The target was a bacterial adenosylmethionine-8-amino-7-oxononanoate aminotransferase, or possibly one domain of it.

Target sequence: MHPHGFLKAVEQLCKQYNVLLICDEVAVGFGRTGTMFACEHEQVEPDIMCLGKAITGGYLPLAATLTSQRIYDAFLSDAHGVNTFFHGHTYTGNQLVCAVALESLKLYKQNHVIQHVQKTSKILHNHLHKLANHPHVGDIRGRGLMYGVELVADKATRQPLSIEKVESIIAECKACGLMIRNLEHVITFVPILTMSKKEIKKMVRIFTKALTTILD

Starting minibinder: GPPPGEPPDVAVVIDMGSLKPIFIIQIKLKKKDKARLKRRKEFLKKFRELVKESGLKPEIEIITIPN

All structures and binding effects described here were computed, and none was measured.

## Variant 1: L50W

L50W was predicted to be detrimental to binding relative to the starting sequence. In the binder's first helix, L50 lay against A9 and V10 of a target helix. Tryptophan kept A9 and reached F6 but lost V10, suggesting that its broad, rigid ring fitted this patch less well than leucine. The starting sequence remained the parent.

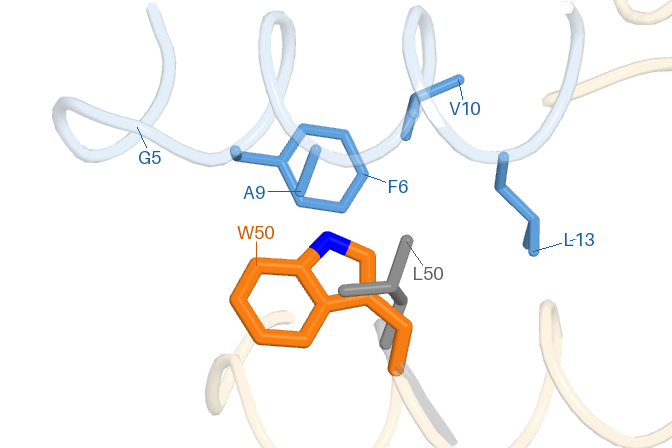
L50W beside target F6, A9, V10 and L13, with the old side chain in gray, the new one in orange and target residues in blue. Only one of the repeated predictions is pictured each time, with dashes for its possible hydrogen bonds; some don't hold up in repeat predictions, and the text doesn't count them.

## Variant 2: M16P

The M16P variant had modelled binding on par with the parent sequence. From a binder loop, M16 touched target L7, C23, D24, E25, V28, A38 and C39, and formed a backbone hydrogen bond with D24. Proline, which has no backbone NH, lost that bond and retained only C23, E25 and A38.

The binder also shifted, bringing its I27 against target L96 and ending a like-charge encounter between binder D15 and target D24. These changes may have offset the losses. M16 was kept.

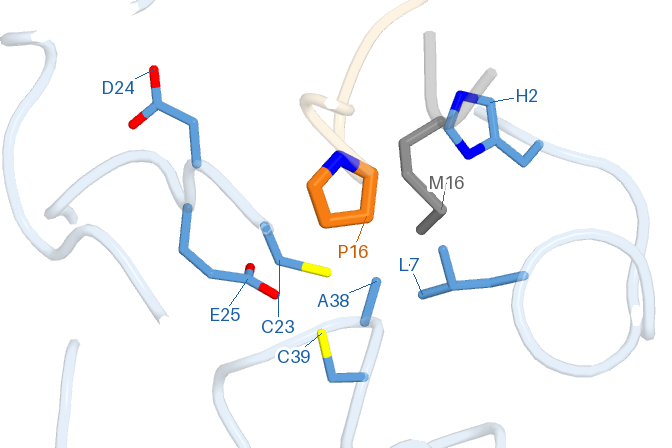
M16P with target L7, C23, D24, E25, A38 and C39.

## Variant 3: V13I

No effect on affinity was expected from V13I. Position 13 belongs to the binder's first strand, which paired with a target strand through backbone hydrogen bonds. Valine and isoleucine both rested on target I22, so the extra carbon found no new partner, while binder V12 lost touch with target C14. The parent was unchanged.

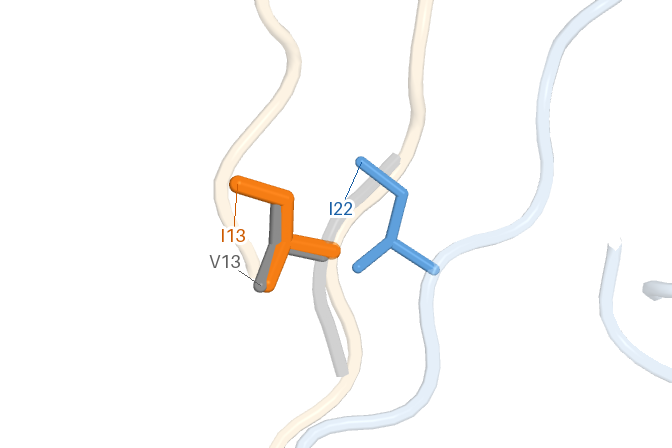
V13I next to target I22.

## Variant 4: V13T

For the binder carrying V13T, predicted association with the target was favored over the parent sequence. Threonine has valine's branched, strand-friendly shape, with a hydroxyl replacing one methyl, and it kept the contact with target I22.

Nearby, binder D15 no longer sat close to the like charge of target D24. Binder A11, V12 and F23 gained contacts with target F85, V19 and F6, respectively, while V12 lost target C14 and I14 lost target L21. The benefit may have come from this resettling, since the hydroxyl had no evident bonding partner. V13T was carried forward.

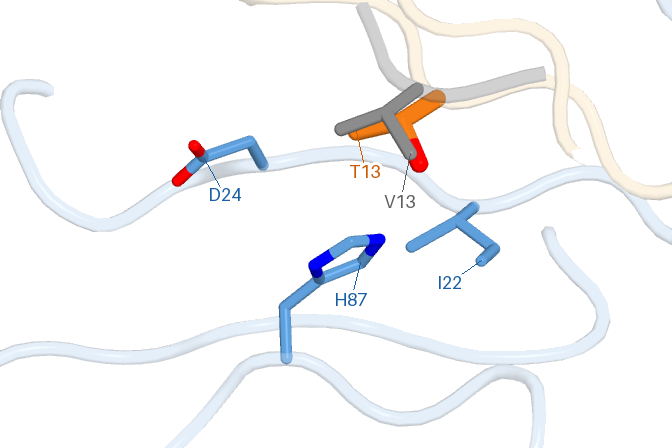
V13T with target I22, D24 and H87.

## Variant 5: D15P/L19F

D15P/L19F was likely to be beneficial for binding relative to the parent sequence. At the end of the binder's first strand, proline gave up D15's backbone hydrogen bond to target H2 and only grazed H2 and D24, but it removed a negative charge from an acidic neighborhood. In the following loop, L19 had merely brushed the target, whereas phenylalanine settled against target M146, Y147, G148 and T188.

Binder S18 also gained a backbone hydrogen bond with target M1, and binder K20 met target E184, although binder I65 lost target T84. Better filling by the ring and removal of the charge were both plausible causes, and neither was tested alone. Both mutations joined the parent.

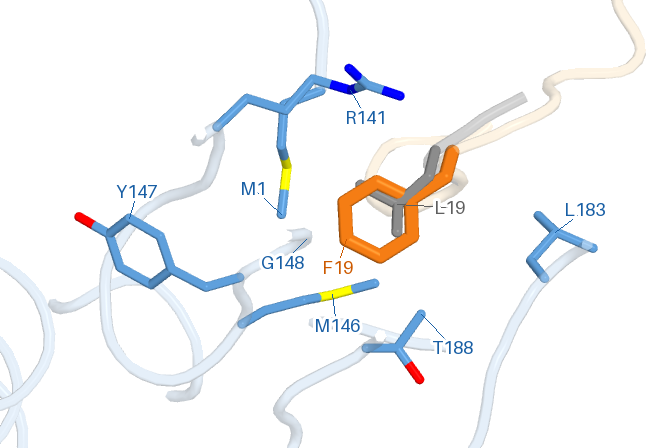
L19F with target M146, Y147, G148 and T188.

## Variant 6: R39F/F43Y/L50F/I63F

Computed binding of the R39F/F43Y/L50F/I63F variant was far weaker than that of the parent sequence. In the parent's first helix, R39 had skimmed target Y17, F43 had nestled among target L13, C14, Y17 and V19, and L50 had covered target A9, V10 and L13. I63, in the binder's third strand, had no lasting target contact.

The variant could not be placed reliably on the target, so its contacts were unknown. A hydroxyl at 43 or a ring at 50 might have crowded the interface, but no single mutation could be blamed. All four were discarded.

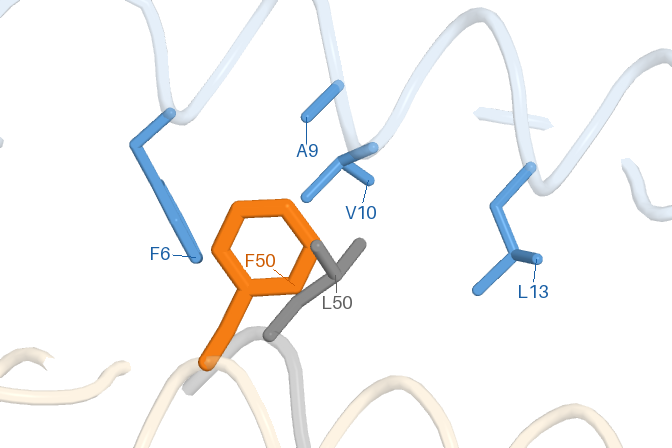
L50F, with the variant overlaid on the parent's pose, beside target F6, A9, V10 and L13.

## Variant 7: F23Y/V51M

The expected effect of F23Y/V51M on affinity was detrimental. F23, in the binder's second strand, and V51, in its first helix, both touched target F6. Methionine preserved that contact, but tyrosine had no stable partner on the target.

Binder S18 also lost its backbone bond to target M1, and binder F19 traded target M146 for L183. A new salt bridge between binder K20 and target D24 apparently did not compensate. The pair was not adopted.

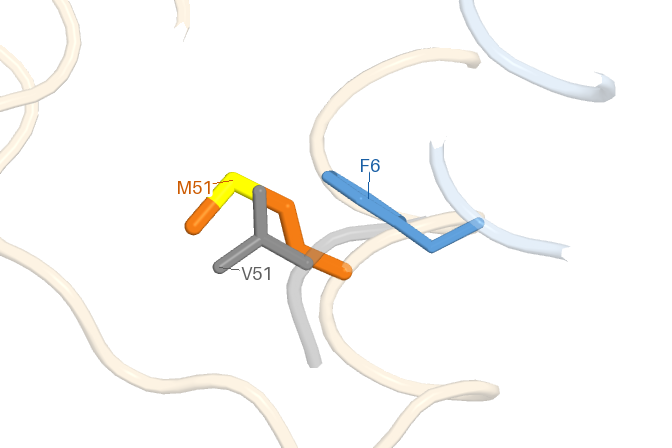
V51M beside target F6.

## Variant 8: E42Q

With E42Q, the binder's predicted association with the target was on par with the parent sequence. Glutamate and the similarly sized, neutral glutamine both leaned from the first helix onto target Y17, suggesting that this contact did not depend on charge. E42 stayed.

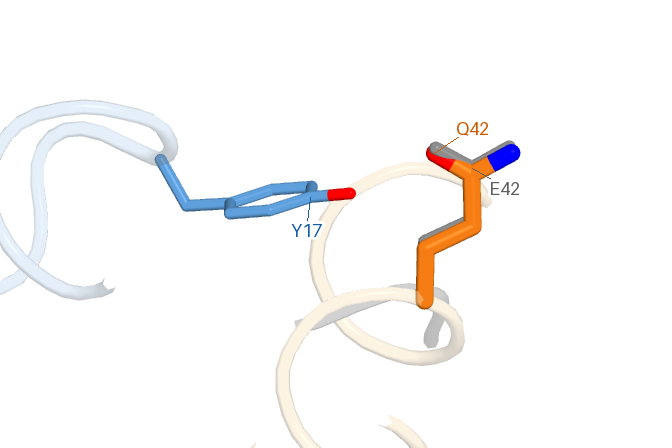
E42Q beside target Y17.

## Variant 9: F23Y/K28E

F23Y/K28E was predicted to be neutral for binding relative to the parent sequence. Here the tyrosine kept phenylalanine's contact with target F6 and added a hydrogen bond to target H2. Farther along the second strand, reversing the charge at 28 removed a glancing contact with target F75, which binder P8 also lost. The new bond brought no net gain, and the parent was retained.

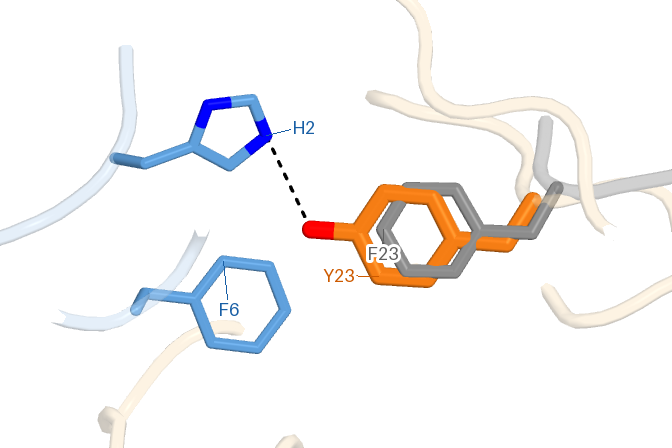
F23Y with target H2 and F6.

## Variant 10: F23Y/K30S

The F23Y/K30S variant matched the parent sequence in modelled binding. Y23 lay against target F6 much as phenylalanine had, this time without bonding to H2. Neither lysine nor serine at binder loop position 30 engaged the target consistently. With the interface essentially unchanged, neither mutation was kept.

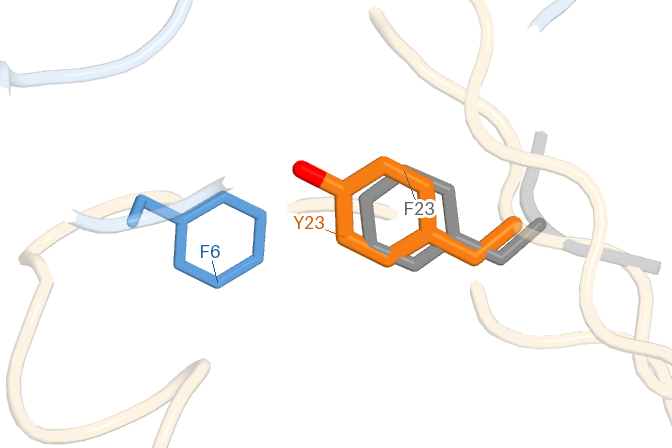
F23Y beside target F6.

## Variant 11: D9S/K28L/L56D/I65H

No net change in affinity was expected from D9S/K28L/L56D/I65H. The binder's loop residue L56 had covered target H2, P3 and F6, and aspartate exchanged those contacts for a salt bridge with target R141. Binder P21 and F23 picked up H2.

On the binder's strands, L28 reached target F85, while position 65 moved from F85 to T84 on becoming histidine. Loop residue S9 only brushed target N18. Gains and losses may have cancelled, and the parent stood.

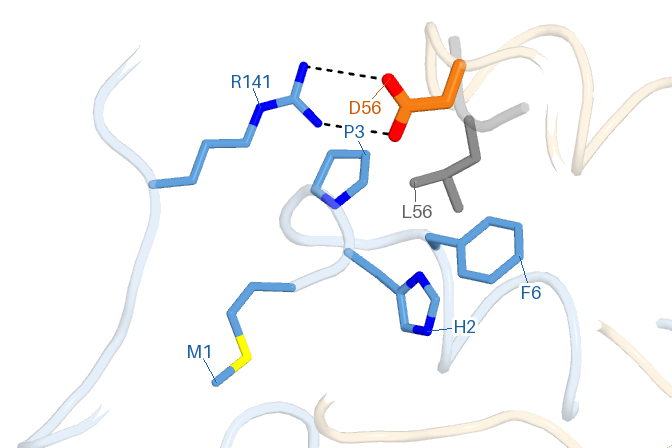
L56D with target H2, P3, F6 and R141.

## Variant 12: L37I

For the binder carrying L37I, computed association was level with the parent sequence. This position in the first helix made no persistent target contact with either side chain, so swapping one hydrophobic isomer for another had little to act on. L37 was retained.

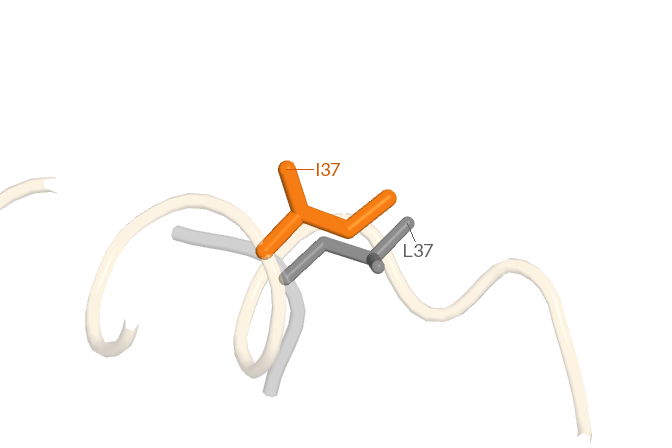
L37I, with no target residue near enough to be drawn.

## Variant 13: F23Y/T64I

Relative to the parent sequence, F23Y/T64I was likely to be neutral for binding. Y23 again hydrogen-bonded to target H2 while touching F6, and binder P8 again lost target F75. Position 64, in the third strand, did not engage the target as threonine or isoleucine. The pair was set aside.

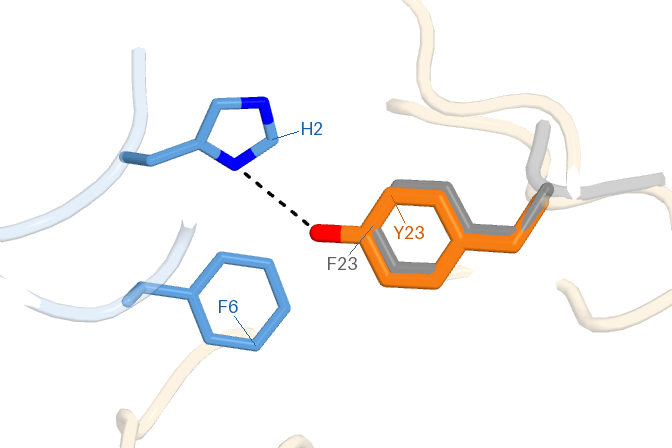
F23Y alongside target H2 and F6.

## Variant 14: T64I

The variant with T64I alone also had predicted binding on par with the parent sequence. Isoleucine is well suited to a strand, but like threonine it found no regular partner on the target. The parent did not change.

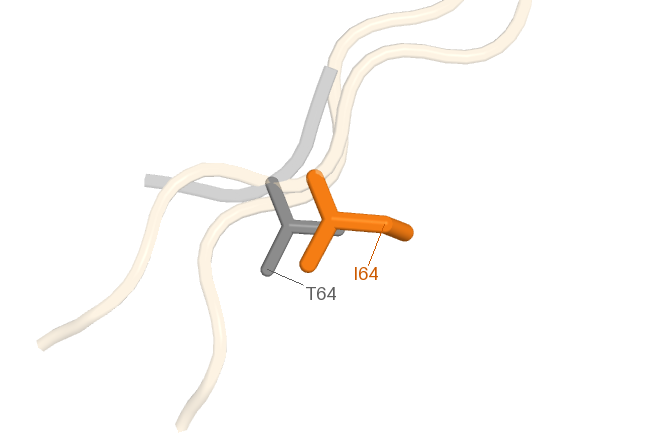
T64I, with no target residue close enough to show.

## Variant 15: F23Y/K28Q/V51M/T64I

The expected effect of F23Y/K28Q/V51M/T64I on affinity was beneficial. Y23 both hydrogen-bonded to target H2 and lay against it, while keeping F6. M51 touched F6 as valine had, and neither Q28 nor I64 held a target contact. Binder V12 gained target L21, while binder P8, S54 and L56 lost target F75, F6 and H2, respectively.

The closer fit of Y23 may have helped, but F23Y had been neutral or detrimental in earlier combinations, including with V51M. K28Q, the only new mutation, was never tested alone. The contacts did not fully explain the gain, which belonged to the set as a whole. All four were carried forward.

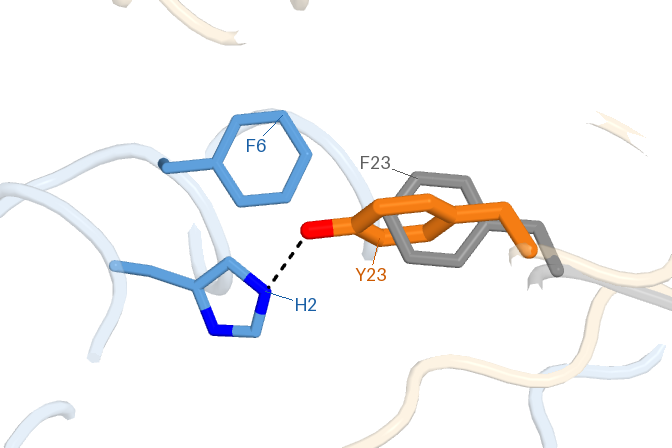
F23Y near target H2 and F6.

## Variant 16: V10A/E42I/F43L/L56V

With V10A/E42I/F43L/L56V, predicted association was strongly disfavored relative to the parent sequence. Binder A10 preserved the contact with target V19 and the backbone pairing with L20, and binder I42 still met target Y17. However, L43 kept only Y17, losing target L13, C14 and V19, and V56 kept target P3 but lost F6.

The hydrogen bonds from binder Y23 to target H2 and from binder K46 to target Y17 also disappeared. Smaller side chains probably left the hydrophobic interface underfilled, most visibly at 43, though no mutation was isolated. The variant was dropped.

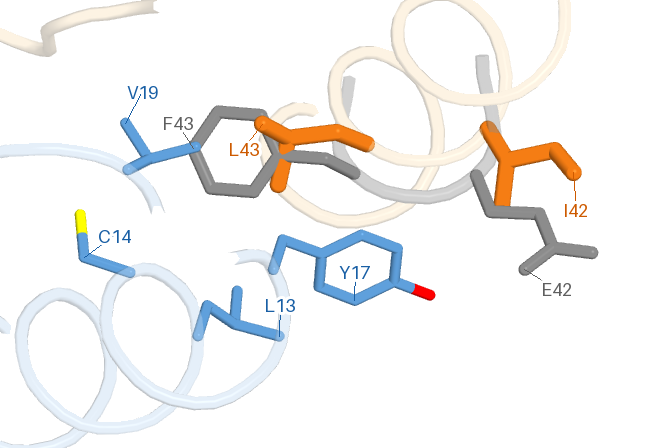
F43L and E42I with target L13, C14, Y17 and V19.

## Variant 17: Y23L/L56S

Y23L/L56S was predicted to be detrimental to binding relative to the parent sequence. Leucine at 23 lost tyrosine's hold on target H2 and F6. Serine at 56 hydrogen-bonded to H2 and stayed against P3, but it too let go of F6. Binder F19 slipped from target M146 and Y147 toward L183.

Uncovering F6 at two positions plausibly cost more than was recovered by new polar contacts, which included a salt bridge from binder K20 to target D24. The parent was kept.

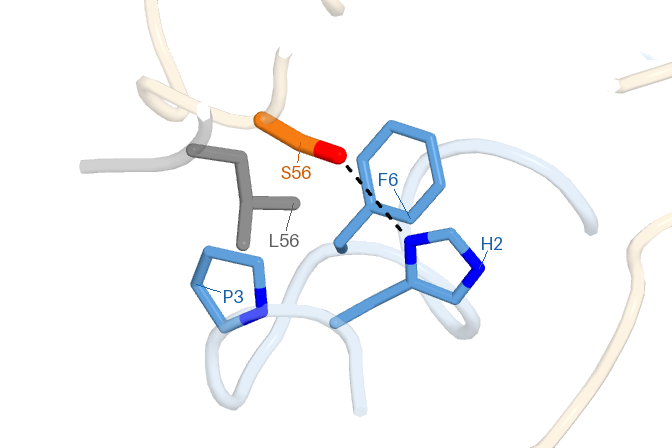
L56S with target H2, P3 and F6.

## The final design

The best design was variant 15, carrying V13T/D15P/L19F/F23Y/K28Q/V51M/T64I. It had a confidently modelled interface and far better predicted binding than the starting minibinder.

Final sequence: GPPPGEPPDVAVTIPMGSFKPIYIIQIQLKKKDKARLKRRKEFLKKFRELMKESGLKPEIEIIIIPN

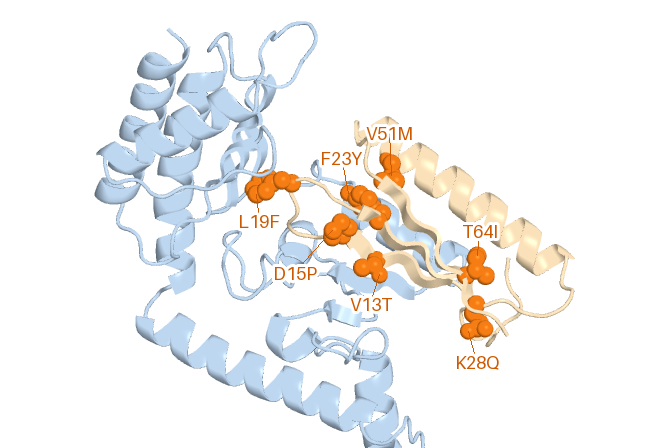
The final complex, with the target in pale blue, the binder in pale orange and side chains that differ from the start as orange spheres.

## What this target wants from a binder

The predictions favored a binder strand whose V10, V12 and I14, followed by loop residue M16, paired backbone to backbone with target L20, I22 and D24. At binder position 13, threonine did better than valine or isoleucine. The following loop fared better with uncharged P15 and aromatic F19 together, the ring lying against target M146, Y147, G148 and T188. In the final model, binder K20 added a salt bridge to target E184.

Along the target's first helix, the predictions favored well-fitted hydrophobic side chains: binder F43 against target L13, C14, Y17 and V19, binder F47 against V10, and binder L50 against F6, A9 and V10. Binder K46 supplied a hydrogen bond to target Y17. Binder Y23, M51 and L56 surrounded target F6, with Y23 also bonding to H2, although its benefit was never shown in isolation.

The changes to avoid, by these predictions, were tryptophan at 50, several added aromatics at once, and combinations that shrank F43 or took the ring at 23 away from target F6. Substitutions at binder positions 30, 37 and 64, which had no lasting target contact, showed no predicted benefit of their own.